Side-chain swaps in a minibinder against a GIY-YIG domain-containing protein

The target was a GIY-YIG domain-containing protein from Actinomycetes.

Target sequence: MNIDGPLWTQVASAAKHDPRTTRRRDIPIAPGVYIWFKNGEPVYAGRAKGAKGLRDRLSNHLAKTVDLSRSTFRASVASDLLGLSRAVTTARPSVLTLDQIALVNDWISGCQLAWVECESVEATIAFEIALISERRPPLNIQ

Starting binder sequence: QRLSESEREREREREEEEESESSSERERRTAEAVIKIFSQLARRAVRATGGSPESAEYITSEYSQKAAAVVREYEEEQRRLSQ

Folding the sequences together gives this model.
């Protein structure tokens, strides 16, 4: 019940997308909440409320570049997977090697991505904080 | 003062969009949206029980308390980020 509350049940039913084949044009220009799943479990959740909404935000998370500073998700994966501090994984310019980035990108390629469009910026923020209050995914570091 | 990684990401998003006096109004509308979410969940839960007035009152009160807690945390985070 508490782990799979009504909001997480709702987002768990959303369509799942493969990060390897998801293209920028496949992602709506709309505000919304997104969730990354690994092995059927939510590992990261966030919101997109900027001008291009989900499209811009998820494009940053889908990037494969060495610079992780634009994606807290990729930085969190790097820290968890490689045992690196936040200072290292969020550094600008990036101090990660191409081999380290390849490990991060390979890990993310095995995830599933889902999103839920929201009616407004306010609804997006509200949905995301309500969702996190039900359950905080392990890569959502405070 | 240190910000978590999630707080830094949210701070960047807020800075990109914060251009007007409407930031305070946005915070109010967000709190209202939280309350609306929990009100809708309460109504669904009450309908699902088909239960007594006592069950309905308990469920509605529980969701109202959850909404208030989430709003409080949100408002505290906004104050922290604005310092």
């Amino acid at each position: 019940m508490n782990i799979d509350g009504p909001l997480w049940t709702q987002v768990a039913s959303a369509a799942k997308h493969d990060p390897r084949t998801t293209r920028r044009r496949d992602i709506p220009i709309a505000p919304g909440v997104y969730i990354w799943f690994k092995n059927g479990e939510p590992v990261y959740a966030g919101r997109a409320k900027g001008a291009k909404g989900l499209r811009d935000r998820l494009s940053n998370h889908l990037a494969k570049t060495v610079d992780l500073s634009r994606s807290t998700f990729r930085a969190s994966v790097a820290s968890d997977l490689l045992g690196l501090s936040r200072a290292v994984t969020t550094a600008r310019p990036s101090v990660l090697t191409l081999d380290q980035i390849a490990l991060v990108n390979d890990w993310i390629s095995g995830c599933q991505l889902a999103w839920v469009e929201c009616e407004s910026v306010e609804a997006t923020i509200a949905f995301e904080i309500a969702l996190i209050s039900e359950r905080r995914p392990p890569l959502n570091i405070q | 003062q240190r910000l978590s990684e999630s707080e830094r990401e949210r701070e960047r998003e807020r800075e990109e969009e914060e251009e007007s006096e409407s930031s305070s109004e946005r915070e109010r509308r967000t709190a209202e949206a939280v309350i609306k979410i929990f009100s809708q969940l309460a109504r669904r839960a009450v309908r699902a029980t088909g239960g007594s007035p006592e069950s309905a009152e308990y469920i509605t009160s529980e969701y109202s308390q959850k909404a208030a807690a989430v709003v409080r945390e949100y408002e505290e985070e906004q104050r922290r980020l604005s310092q």

The structures and binding effects given here, however plausible, were computed and not measured.

The first design applied R26E+I37Y to the starting binder, in which R26 formed a salt bridge with target E122 and I37 lay against target L7, A126 and F127. The predicted interaction with the target suffered badly, and no reliable complex emerged. Tyrosine may have been too bulky for that nonpolar patch, though its effect could not be separated from the charge reversal. The starting binder remained the current lead.

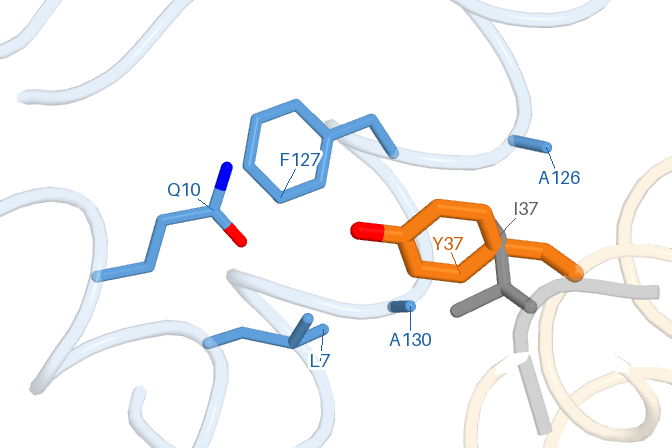
I37Y near target L7, A126 and F127, with the old side chain gray, the new one orange and target residues blue. These views use one predicted model apiece and draw its polar contacts as dashes; the text follows the consensus of the predictions, so the two can differ.

In E5D+R10D+I37V, binder E5 had grazed target R86, I141 and Q142, R10 had paired with target E128 near the like-charged R47, and I37 had covered the nonpolar patch. After these swaps, the binder likely bound far more loosely, and its placement was uncertain. An acid facing target E128 and a shorter side chain on the patch were both possible causes.

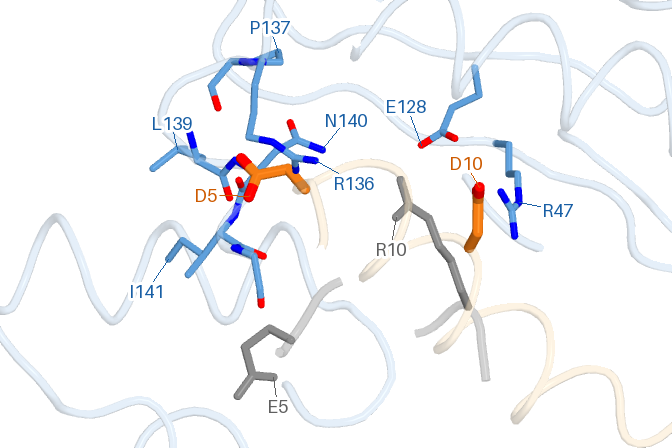
E5D+R10D laid onto the earlier pose, near target R47, E128, I141 and Q142.

E13W+I37W replaced binder E13, which skimmed target R47 and R57, and I37 on the same patch. The pair rendered the modelled binder much less potent at binding the target. No dependable binding mode was found, perhaps because tryptophan overfilled the space that isoleucine had occupied.

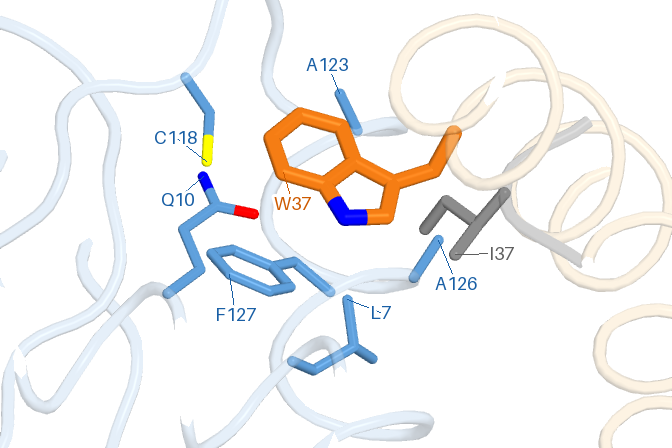
I37W beside target L7, A123, A126 and F127.

R10E+E13W+Y74M changed the binder's salt bridge partner for target E128, the peripheral E13, and Y74, which rested on target I125 and I129. Introduced together, the swaps gave a severely compromised predicted affinity. Without a credible complex, charge repulsion, added bulk and the lost aromatic contact all remained candidate explanations.

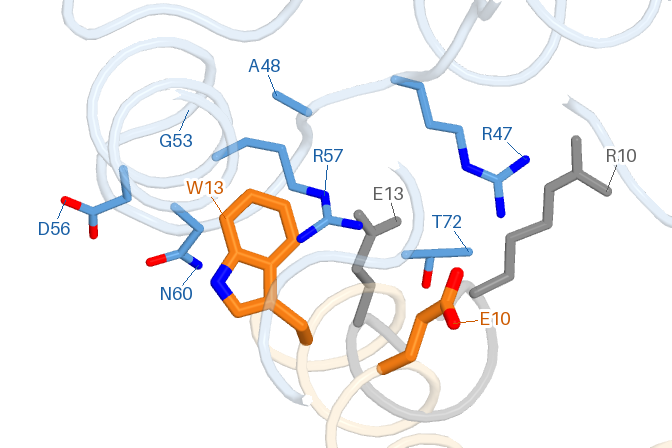
R10E+E13W laid onto the earlier pose, near target R47, D56 and R57.

In E9F+V34F, binder E9 had hydrogen-bonded to target Y44 and T72, and V34 had touched target A126 and I129. The swaps appeared to impair computed binding greatly, leaving the binder's position unresolved. Phenylalanine could not make the glutamate's hydrogen bonds, and a ring at 34 may have crowded the target helix.

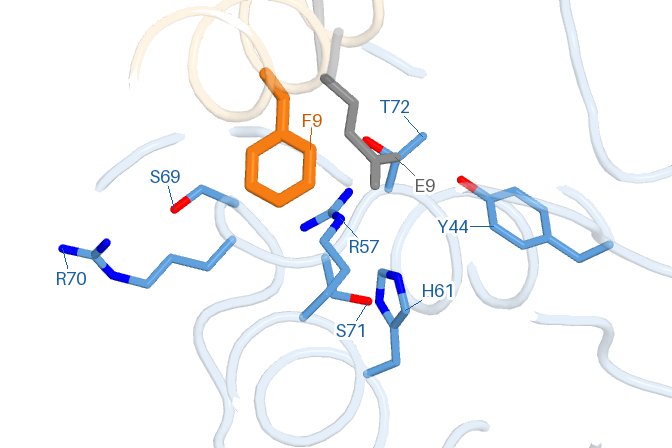
E9F laid onto the earlier pose, near target Y44, R57 and T72.

R12Q+V34L replaced binder R12, in marginal contact with target S69 and T72, and V34, against target A126 and I129. This mutant was expected to bind more avidly than the current lead, and took its place. L34 kept the valine's partners, Q12 made no lasting contact, and binder V70 lost its contact with target I129. Leucine's extra reach may have improved the fit, but neither swap was tested alone.

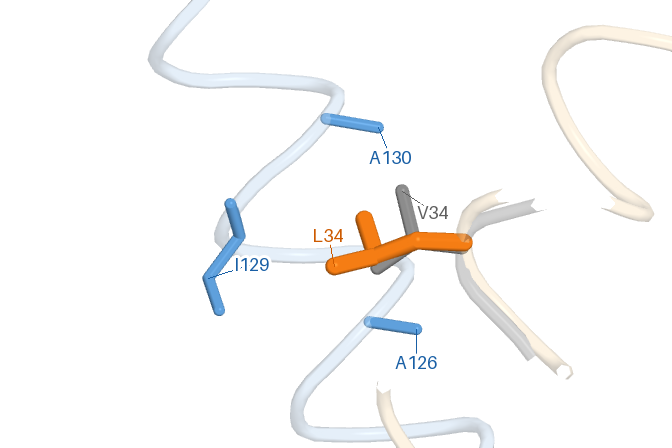
V34L against target A126, I129 and A130.

R2Q+L34W+I37F altered binder R2, a loop residue with no regular partner, L34 on target A126 and I129, and I37, now on target A126, F127 and A130. The modelled interaction suffered heavily, and no convincing arrangement was found. Two aromatic rings plausibly kept the binder and target helices from approaching closely.

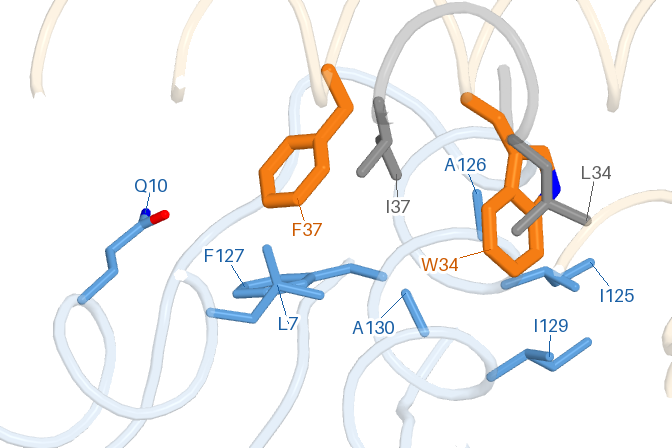
L34W+I37F near target L7, A126, F127 and I129.

In R26G+A33V, binder R26 had paired with target E122, while A33 had only brushed target E122, A123 and A126. After the swaps, the binder was predicted to bind about as before, and the current lead stayed. The binder shifted, V33 settled against target A123 and A126, and G26 scarcely reached target E122. Either the new nonpolar contact offset the lost salt bridge, or that bridge mattered little.

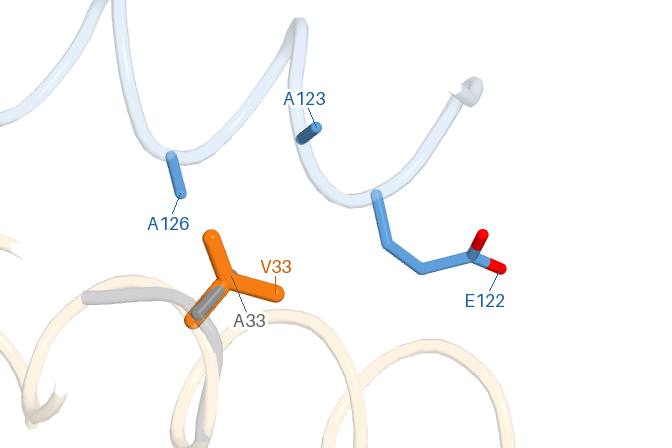
A33V beside target E122, A123 and A126.

I37V+K66Q changed binder I37, on target A126, F127 and A130, and K66, hydrogen-bonded to the backbone of target S133. It rendered the binder far less potent in predicted binding. Both new side chains made only glancing contact, and in the shifted complex binder R26 and T30 no longer nestled against target E122 and A126, respectively. Shortening two contact residues probably loosened the wider interface.

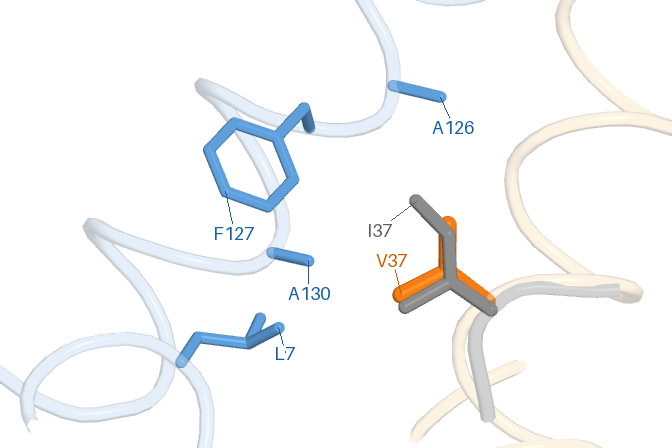
I37V with target L7, A126, F127 and A130.

In E13D+R26E+F38Y, binder E13 had no persistent contact, R26 paired with target E122, and F38 lay on target A130. Introduced into the binder, these swaps gave an improved predicted affinity, and the design became the current lead. The binder repositioned, with E26 forming a salt bridge to target K49 and touching target I125, despite the nearby negative charge of target E122. Y38 stayed on target A130, and binder K66 gained a hydrogen bond to target S133, whose backbone it had engaged before. The new charge pairing may have helped, although no swap was isolated. The result also pointed to I37Y as the likelier problem in the first design.

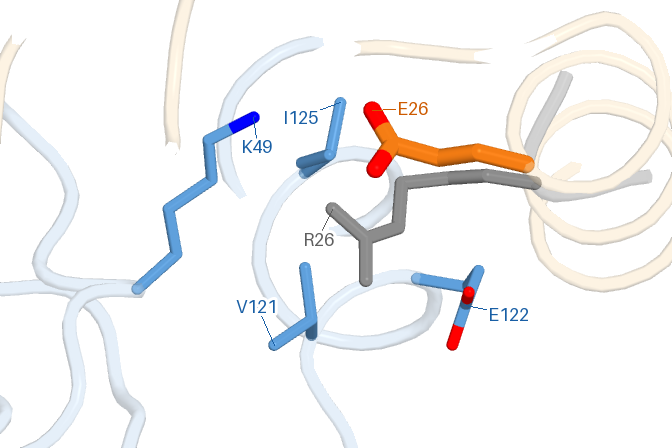
R26E among target K49, V121, E122 and I125.

Y38L+R44S+K66Y replaced binder Y38, on target A130, along with R44 and K66, hydrogen-bonded to target Q10 and S133, respectively. The combination appeared to impair modelled binding sharply, and gave no trustworthy complex. Giving up the ring at 38 and both long polar side chains at once may have removed too much support.

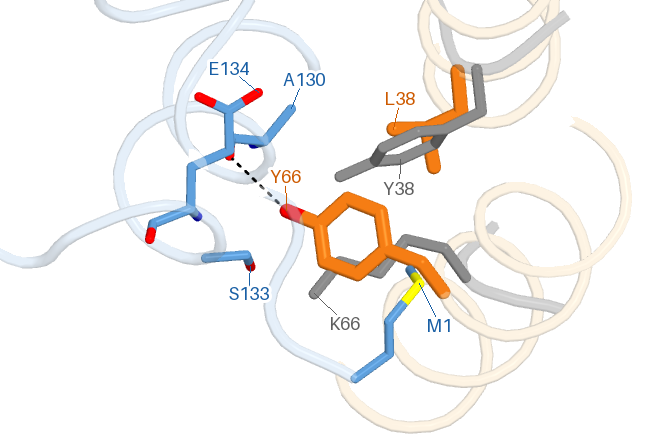
Y38L+K66Y near target A130, S133 and E134.

E15M+Y38M changed binder E15, which had no stable partner, and Y38, on target A130. The mutant was expected to bind much less avidly than the current lead. M15 just reached target R70 and M38 hardly met target A130, while binder I37 lost target A130 and K66 lost its bond to target S133. This suggested, without isolating it, a role for the ring at 38 in seating its neighbours.

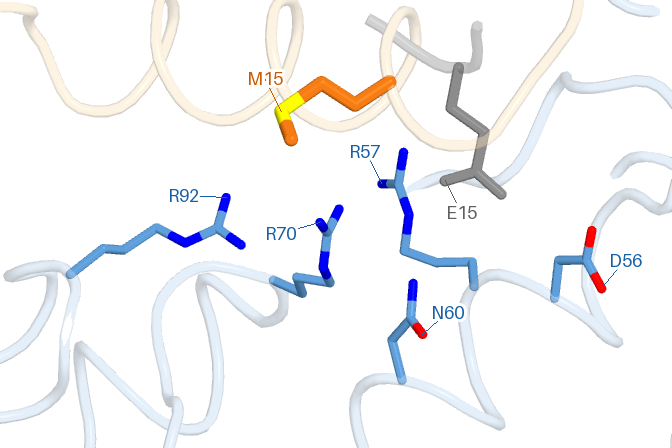
E15M near target D56, R57 and R70.

In R8D+E19H+L41F, binder R8 and E19 had lacked consistent contacts, whereas L41 had sat against target P6 and L7. The computed interaction suffered greatly. F41 kept the leucine's partners, H19 stayed free, and D8 met target T72 and I141 and paired with target R86. As the binder moved, its E9 bonded to target Y34 and R57, and its D13 reached target K49. These added contacts did not explain the decline.

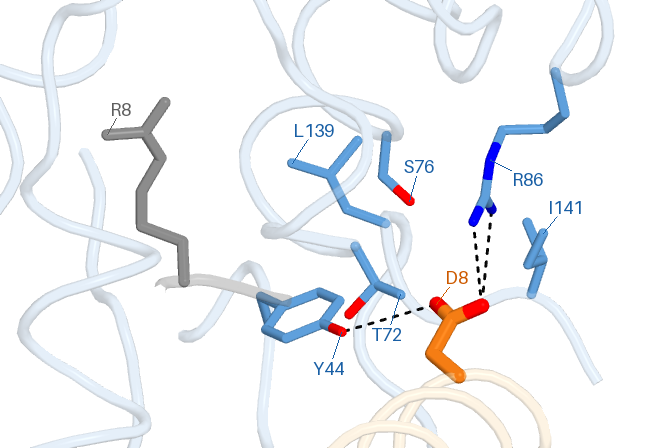
R8D near target T72, R86 and I141, with the old binder laid onto the new pose.

E5K+E11D+A33S altered binder E5 and E11, neither in sustained contact, and A33, lightly touching target E122, A123 and A126. After these swaps, the modelled binder likely bound as before, and they were not kept. Despite a shift in position, S33 made the same faint contacts and D11 only grazed target I141, so these sites seemed to contribute little.

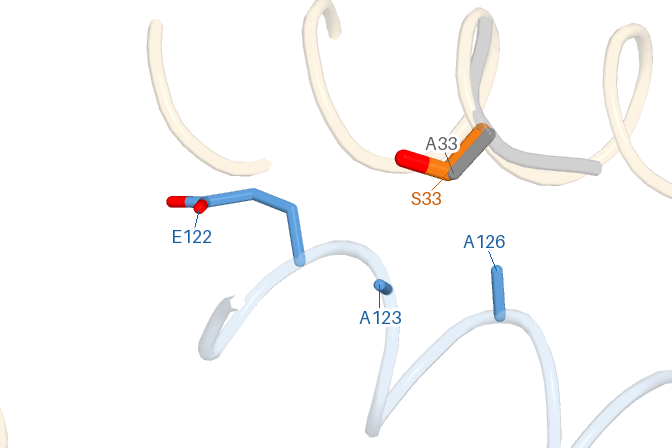
A33S beside target E122, A123 and A126.

R2E+R8Y replaced two binder arginines that had no settled hold on the target. In the prediction, it rendered the binder neither clearly more nor less potent at binding, and the current lead stood. E2 lay against target R86 and Y8 against target T72, perhaps too far from the main interface to matter.

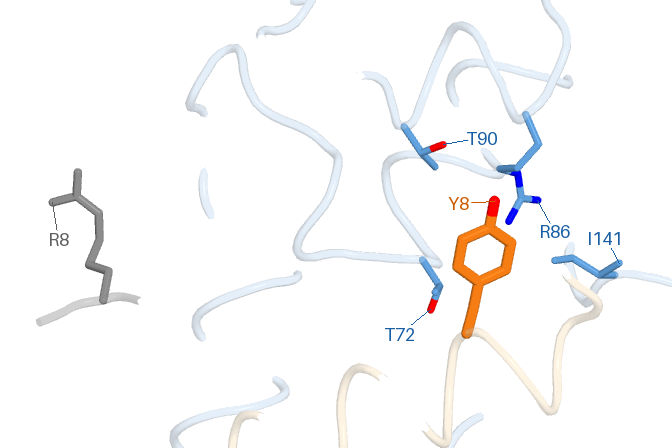
R8Y near target T72, R86 and I141, with the old binder laid onto the new pose.

R2E+S39A combined the same loop swap with one at binder S39, a second-helix residue also without a regular target partner. Introduced into the binder, the pair gave a roughly conserved predicted affinity and was not carried forward. The binder shifted, but neither new residue engaged the target, which probably explained the tolerance.

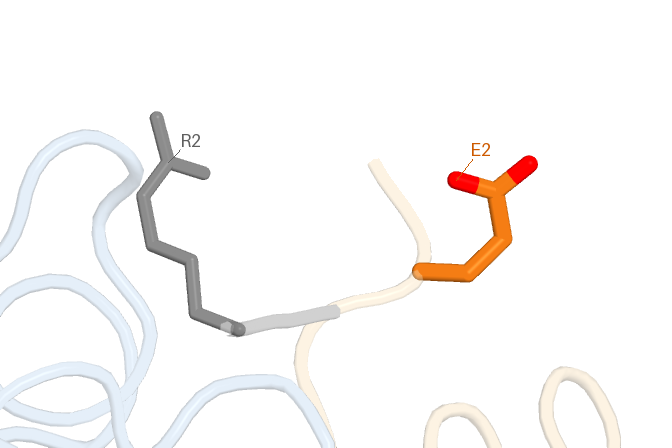
R2E with the old binder laid onto the new pose and no target residue near enough to draw.

In E18S+T30V+A33V, binder E18 had skimmed target K49, G50 and A51, T30 had rested on target I125 and A126, and A33 had brushed target E122, A123 and A126. The swaps appeared to have little effect on computed binding and were not kept. V30 added target E122 to the threonine's partners, V33 pressed on target A123 and A126, and S18 lay free. The binder shifted and its E26 lost the salt bridge to target K49, possibly cancelling any gain from the valines.

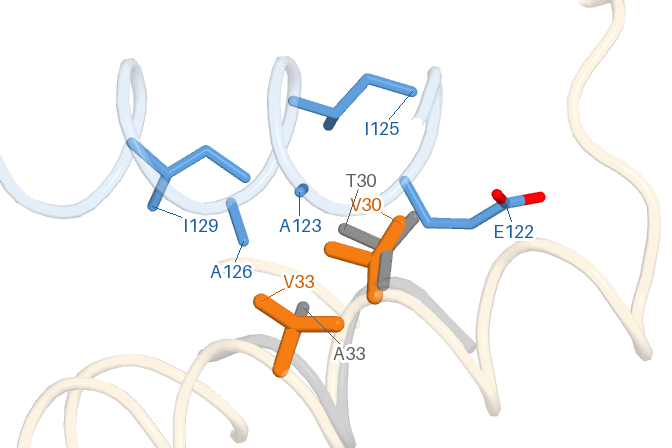
T30V+A33V against target E122, A123, I125 and A126.

The best design overall was the starting binder with R12Q+V34L and E13D+R26E+F38Y. It was predicted to bind better than the start, with a confidently modelled interface.

Final binder sequence: QRLSESEREREQDREEEEESESSSEEERRTAEALIKIYSQLARRAVRATGGSPESAEYITSEYSQKAAAVVREYEEEQRRLSQ

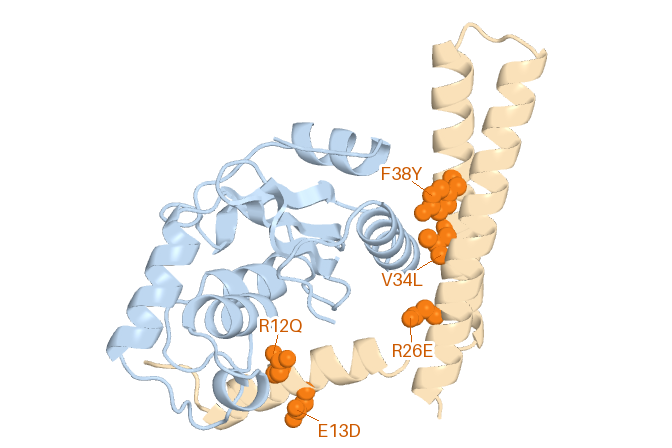
The final complex, with the target pale blue, the binder pale orange and side chains that differ from the start as orange spheres.

The predictions favored a binder whose second helix laid medium-sized aliphatic side chains on the target's nonpolar surface: L34 on target A126 and I129, I37 on target L7, A126, F127 and A130, and L41 on target P6 and L7. Alongside these, they favored an aromatic ring at binder 38 over target A130, and accepted threonine or valine at 30 and small residues at 33. Around that core, binder E26 paired with target K49, the long polar R44 and K66 hydrogen-bonded to target Q10 and S133, and R29 and Y74 rested on target E122 and I129.

The predictions disfavored every design with an aromatic residue at binder 34, 37 or 41, valine at 37, leucine or methionine at 38, or an acid at 10, although each of these came with other swaps. Extra contacts from the binder's first helix and the loop before it brought no predicted gain.